Q: The target is the CAI-1 autoinducer sensor kinase/phosphatase CqsS.

Target sequence: MENRKKKILVFDDEKTILDVFTIIFAENGYEVEISETSHDILERVESFQPDLILMDNWIPNIGGIQALKLLRKKEEYKNIPVIYISANSDISALAKKAEADDFIAKPFDLVALENLVGKFLCKN

Starting minibinder: MSLESAKKLLPIVRQLRASGRFDNLEPFRRLARRLEDAVRRAGPDSAEQRAERRAIVAEIFRLVQ

Folding the sequences together gives this model.
Amino acid sequence: MENRKKKILVFDDEKTILDVFTIIFAENGYEVEISETSHDILERVESFQPDLILMDNWIPNIGGIQALKLLRKKEEYKNIPVIYISANSDISALAKKAEADDFIAKPFDLVALENLVGKFLCKN
Amino acid sequence: MSLESAKKLLPIVRQLRASGRFDNLEPFRRLARRLEDAVRRAGPDSAEQRAERRAIVAEIFRLVQ
Repeated sequence: MENRKKKILVFDDEKTILDVFTIIFAENGYEVEISETSHDILERVESFQPDLILMDNWIPNIGGIQALKLLRKKEEYKNIPVIYISANSDISALAKKAEADDFIAKPFDLVALENLVGKFLCKN
Repeated sequence: MSLESAKKLLPIVRQLRASGRFDNLEPFRRLARRLEDAVRRAGPDSAEQRAERRAIVAEIFRLVQ
């Protein structure tokens, strides 16, 4: 039986939000890594091997769109599911530009986030 | 939410209160006090207690965004 914890990599520069994400996802049985920077996405993906990425649009350095473009260019990583996060009213257009698999607009409920994550990680 | 996870959130919530960033947000102050009380509650851990802690944390999660 495949019982390994699913891995979530979160890119967001708001440390408090990252700390809360870490506790909530760990409580739900996920392994979690966080990053406050975007330029290092390939290094983090290689080392952590995430099953899902949450990408905030306003991540510093190269930004969420450019970070995901780097990710999508790598054959090994191009199919990792990505949820794009933004408070911007054009989040659908931003997520499409970033080639994200889905998006969630800030502010969002914890249940909404958990349901969206479960959609990609098959945690019913 | 497990008691262990709720206890991990307490120092984060206390740091946020001390920072002044949320000091003028009355709903946050009330939720922070509720979390402290829920973590300190004596007695056997019940499904109702876990549900209460989760409801408090879910509301804090919304407010800090």

A: All structures and effects here are computed predictions, with no experimental test behind them.

Q: What does the binder mutation S2H do?

A: It is predicted to leave binding about the same. Histidine keeps serine's hydrogen bonds to target E27 and adds packing there, without evident benefit. The starting design remains the template.

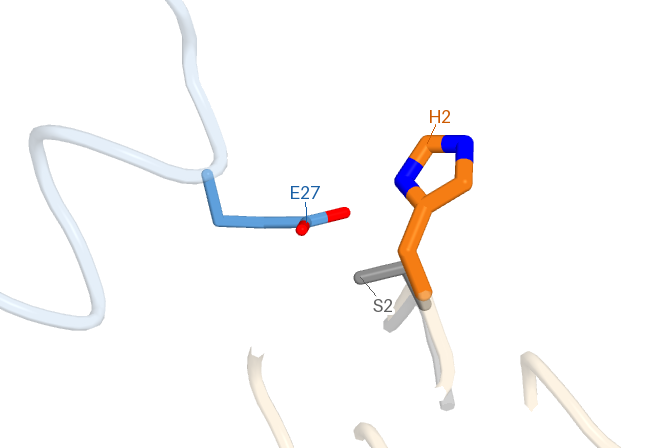
S2H beside target E27, with the old side chain gray, the new one orange and target residues blue. Here and below, any dashes link polar atoms that lie close in one sampled model; a bond that most other predictions lack is treated as absent in the text.

Q: What about L9S with R54I?

A: The pair is predicted to weaken binding and is dropped. Binder L9 rests against target V20 and I23, whereas serine only grazes I23. Isoleucine at 54 loses the salt bridge to target E114. Either loss could be responsible.

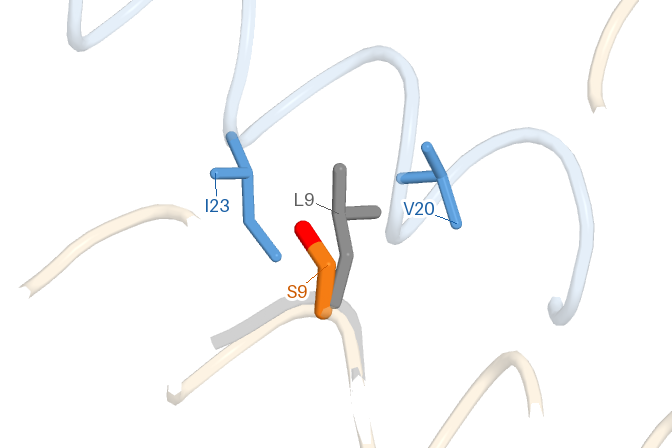
L9S with target V20 and I23.

Q: How does Q49N fare?

A: It is predicted to be harmless. Neither amide side chain, on the binder's third helix, makes lasting contact with the target. The template stays.

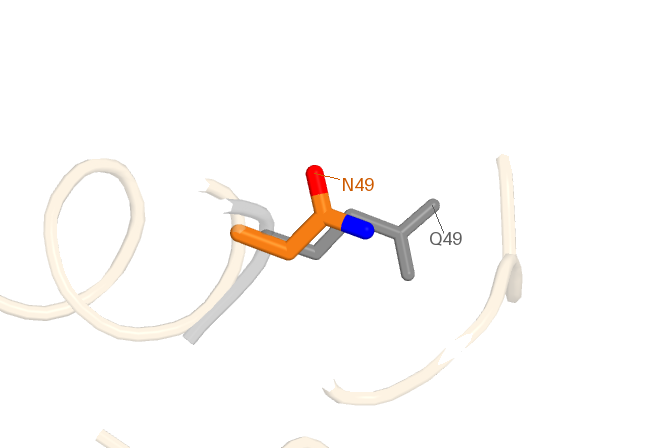
Q49N, with no target residue close enough to draw.

Q: And S2R?

A: Little change in binding is predicted, so serine stays. Arginine keeps the backbone hydrogen bond to target E27 and forms a salt bridge with it, but charge seems to offer no advantage over serine's hydrogen bonding.

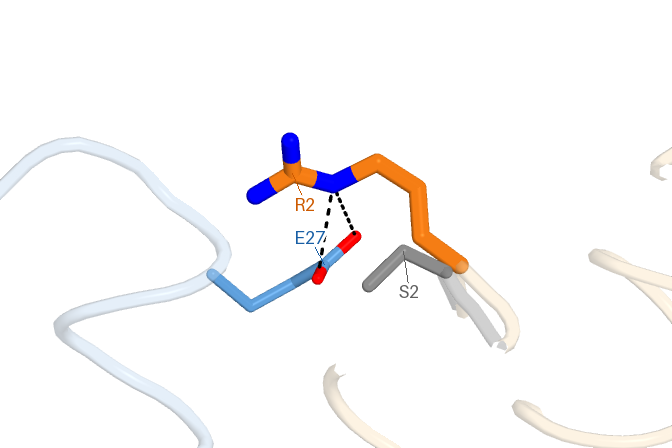
S2R beside target E27.

Q: What happens with F61L?

A: It is predicted to improve binding and enters the template. On the third helix, leucine retains phenylalanine's contacts with target V20, I24, F108 and L110, giving up F21 and D109. Binder I12 now reaches target V20 in place of binder L9, and binder R54 meets target L110. The smaller side chain may let the helices settle better against this hydrophobic patch.

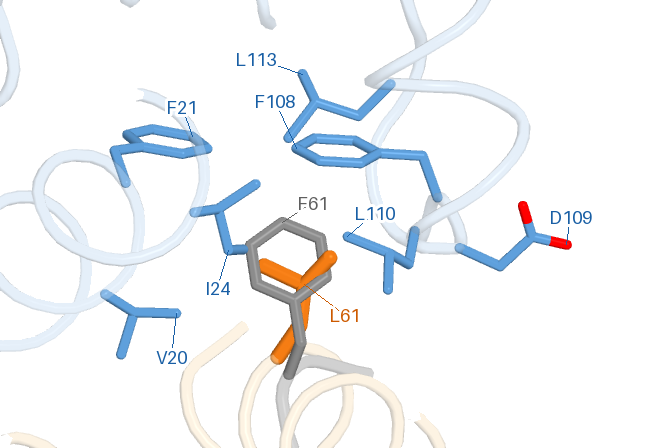
F61L among target V20, F21, I24, F108, D109 and L110.

Q: What does S2I do to that template?

A: It is predicted to destabilize the complex greatly and is discarded. The hydrogen bonds from binder position 2 to target E27 disappear, and binder L61 loses target I24. Serine, histidine and arginine all maintain those bonds, which suggests that they anchor this terminal loop.

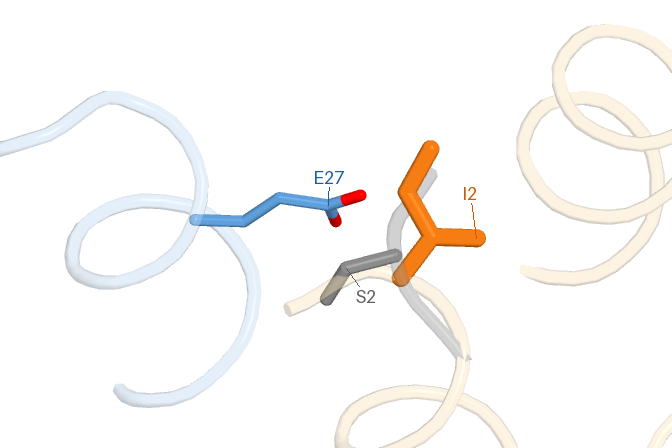
S2I beside target E27.

Q: How about A58G?

A: The prediction is that it is harmless. Alanine's methyl group lies against target L110, which glycine hardly reaches, so that contact appears dispensable. The template keeps alanine.

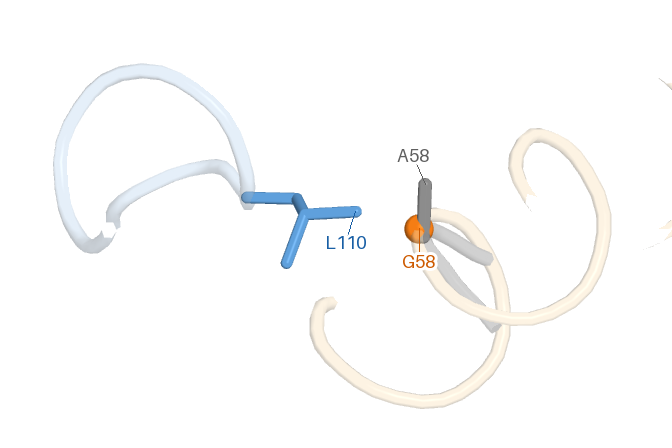
A58G beside target L110.

Q: What comes of L9M and Q15R in one round?

A: Together they are predicted to strengthen binding, and both join the template. On the first helix, methionine keeps target I23 and regains V20. Where glutamine only brushes target T16, arginine hydrogen bonds to it and forms a salt bridge with target D19. Both changes look chemically suitable, but this round cannot apportion the credit.

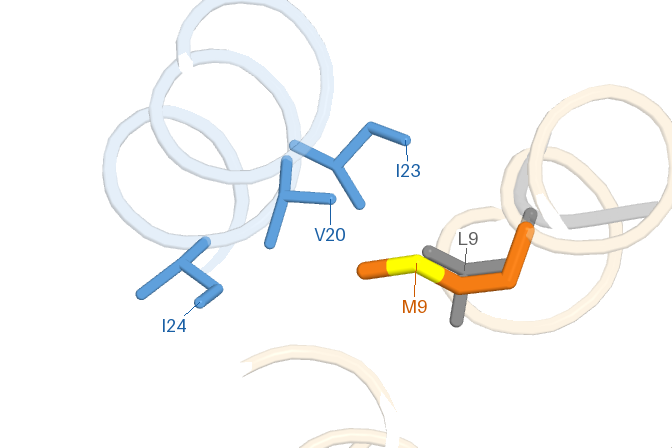
L9M with target V20, I23 and I24.

Q: And L16V with L61M?

A: They are predicted to impair binding, and neither is kept. Valine, like leucine, only skims target T16. Methionine retains leucine's partners and adds target D109, while binder V64 loses target V20. The longer chain might disturb nearby packing, though valine could also be responsible.

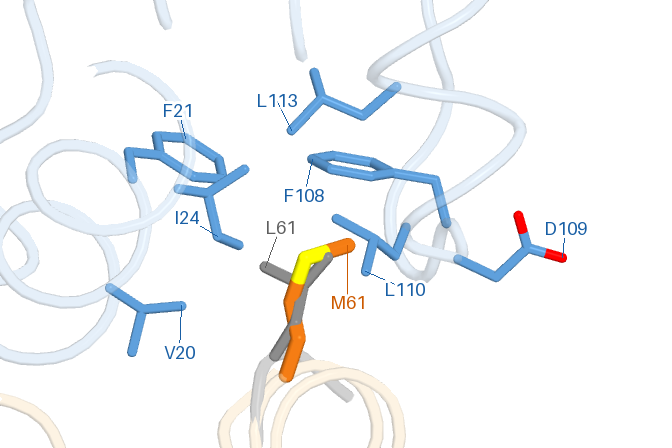
L61M among target V20, I24, F108, D109 and L110.

Q: What do M1Y and Q65Y do?

A: This pair is predicted to be very harmful and is dropped. Binder Y1 adds target I24 and L110 to its contact with E27. Binder Y65 reaches target D12, I17, F21 and K106, but loses glutamine's contact with P107 and its hydrogen bond to the F108 backbone. Binder I12 and L61 both leave target V20, so bulky ends may pull the central residues out of place.

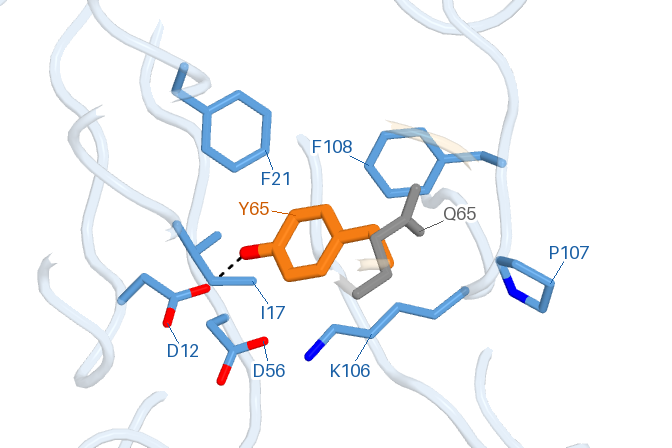
Q65Y with target D12, I17, F21, K106, P107 and F108.

Q: How does L16F with V64I turn out?

A: Binding is predicted to weaken, so the template stands. Phenylalanine makes fuller contact with target T16, and isoleucine keeps valine's partners, target T16, I17 and V20. Binder R21 gains a salt bridge to target E14, yet binder L61 loses target V20, perhaps displaced by the added bulk.

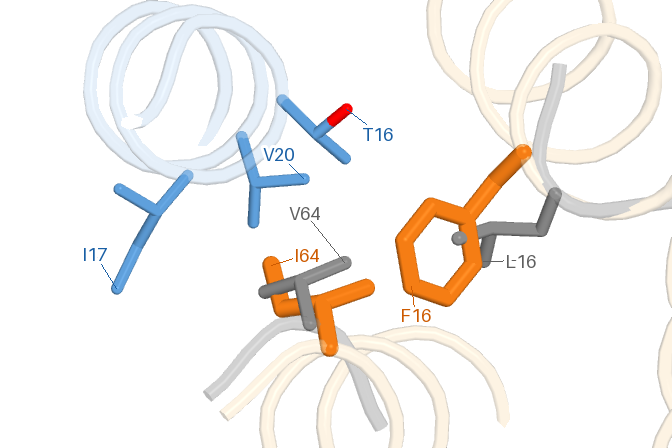
V64I and L16F with target T16, I17 and V20.

Q: What about I12T with L61I?

A: They are predicted to destabilize the complex severely and are rejected. Threonine trades target V20 for T16 while staying against D19. Isoleucine at 61 holds target V20 and L110 but loses I24 and F108. Branching next to the backbone may fit this patch poorly, although its effect is not isolated.

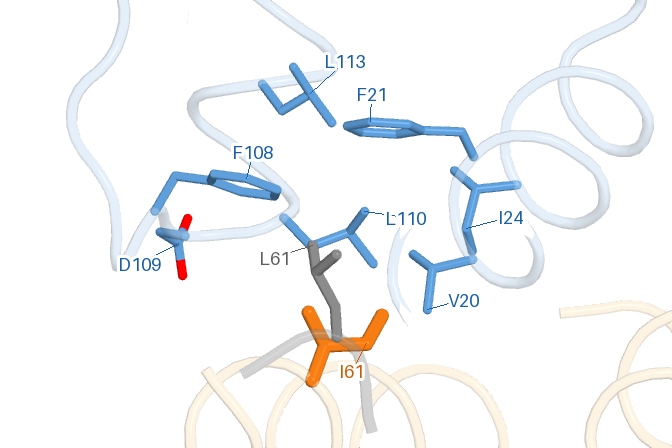
L61I among target V20, I24, F108 and L110.

Q: And S5I?

A: It is predicted to impair binding, so serine stays. Isoleucine lies against target I23 and E27 but cannot supply serine's hydrogen bond to E27, and binder I12 and L61 slip off target V20. That carboxylate again seems to prefer a polar partner.

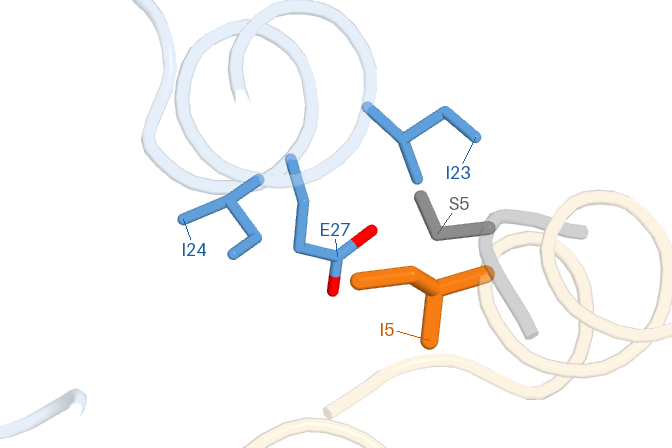
S5I with target I23, I24 and E27.

Q: What does I12L do?

A: It is predicted to be harmful and is not kept. Both isomers touch target D19 and V20, so the contacts do not explain the difference.

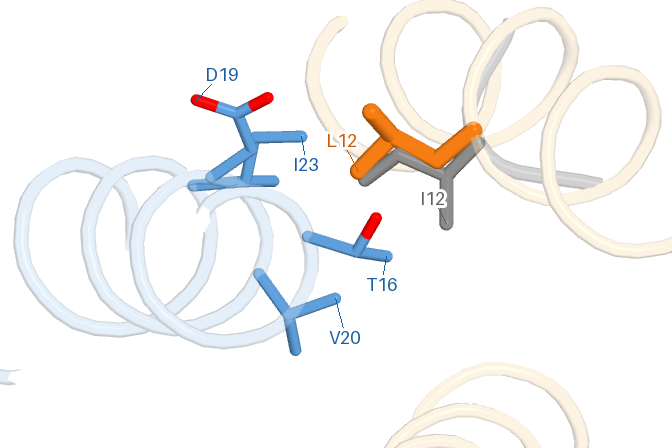
I12L with target T16, D19, V20 and I23.

Q: How about E26R?

A: Predicted binding is essentially unchanged, and the template stays. This position on the binder's second helix has no persistent target partner with either charge.

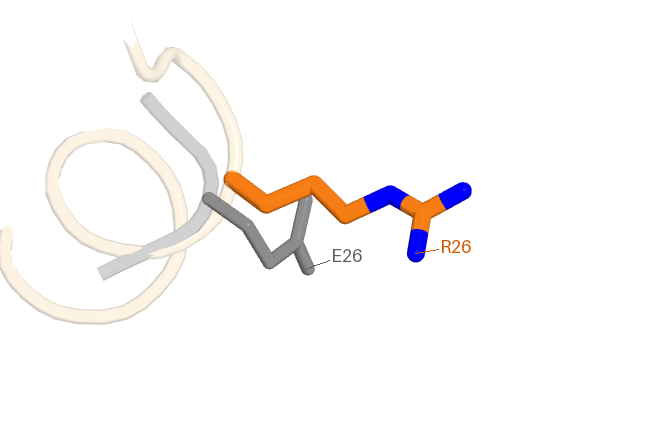
E26R, with no target residue near enough to draw.

Q: What is the effect of R54L?

A: It is predicted to weaken binding sharply, so arginine stays. Leucine still touches target L110 but forfeits the salt bridge to E114, and binder M1 and S5 lose packing against target E27. The charge pair probably matters, consistent with the earlier round containing R54I.

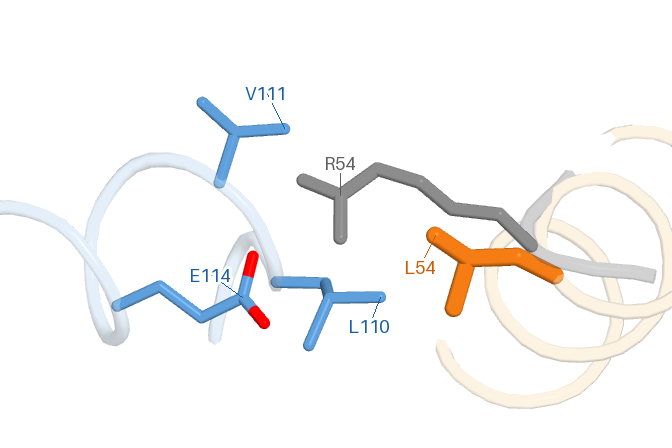
R54L with target L110, V111 and E114.

Q: And L61K?

A: It is predicted to destabilize the complex and is discarded. The binder adopts a different pose, in which lysine holds none of leucine's contacts with target V20, I24, F108 and L110. Burying a charge among those hydrophobic residues is presumably too costly.

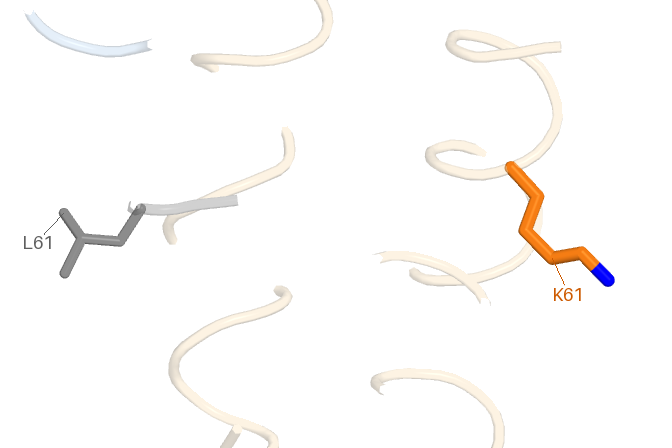
L61K, with the old binder laid onto the new pose and no target residue close enough to draw.

Q: What happens when L16W accompanies L61I?

A: They are predicted to impair binding greatly, and neither is adopted. Tryptophan turns a glancing contact with target T16 into a hydrogen bond and packing on T16 and V20. Isoleucine, however, keeps only target V20, losing I24, F108 and L110. Both rounds containing L61I fare very badly, which casts suspicion on it without proving it the cause.

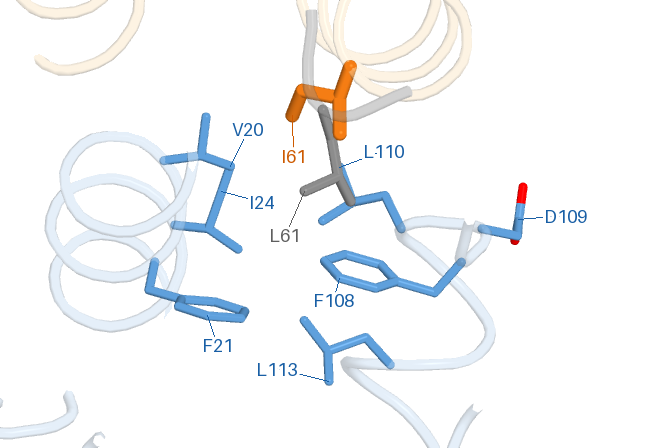
L61I with target V20, I24, F108 and L110.

Q: What does R15K do?

A: It is predicted to be harmless, though the template keeps arginine. Lysine loses the hydrogen bond to target T16 and the salt bridge to D19. Those bonds therefore seem optional, hinting that L9M may account for more of the earlier joint gain.

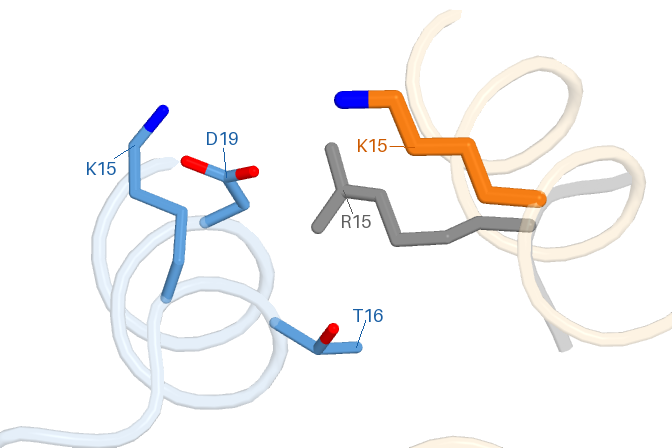
Binder mutation R15K with target K15, T16 and D19.

Q: Which design comes out best overall?

A: The template carrying F61L, L9M and Q15R, which together are predicted to strengthen binding greatly over the start.

Final minibinder: MSLESAKKMLPIVRRLRASGRFDNLEPFRRLARRLEDAVRRAGPDSAEQRAERRAIVAEILRLVQ

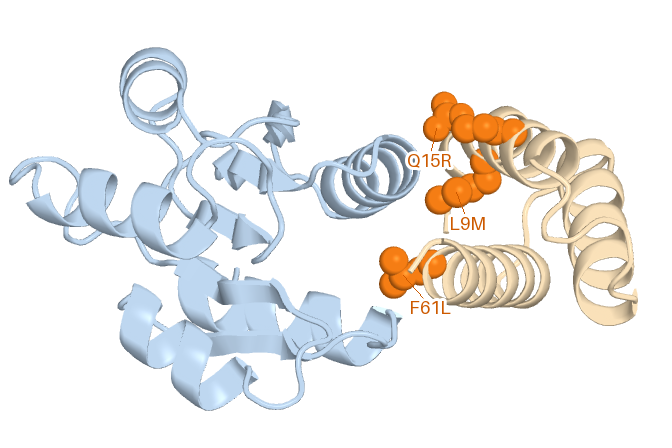
The whole final complex, with the target pale blue, the binder pale orange and side chains that differ from the start as orange spheres.

Q: What does this target want from a binder?

A: The predictions favor a closely fitted hydrophobic center flanked by polar anchors. Binder position 61 faces target V20, I24, F108 and L110, and leucine fares best among the residues tried. Beside it, they favor methionine at binder position 9, against target V20 and I23, and isoleucine at 12, against target D19 and V20.

At the edges, they favor hydrogen bond donors at binder positions 2 and 5 for target E27, and arginine at 54 for target E114. Binder V64 and Q65, the latter bonded to the backbone of target F108, seem worth keeping, though each is changed only in a pair. Binder positions 15, 26, 49 and 58 tolerate the substitutions tried.

The predictions disfavor hydrophobic replacements for the polar anchors, a charge at binder position 61 and probably isoleucine there too. Designs with aromatic residues at the binder's ends or position 16 also fare worse, suggesting that extra peripheral contacts are a poor trade when the central packing loosens.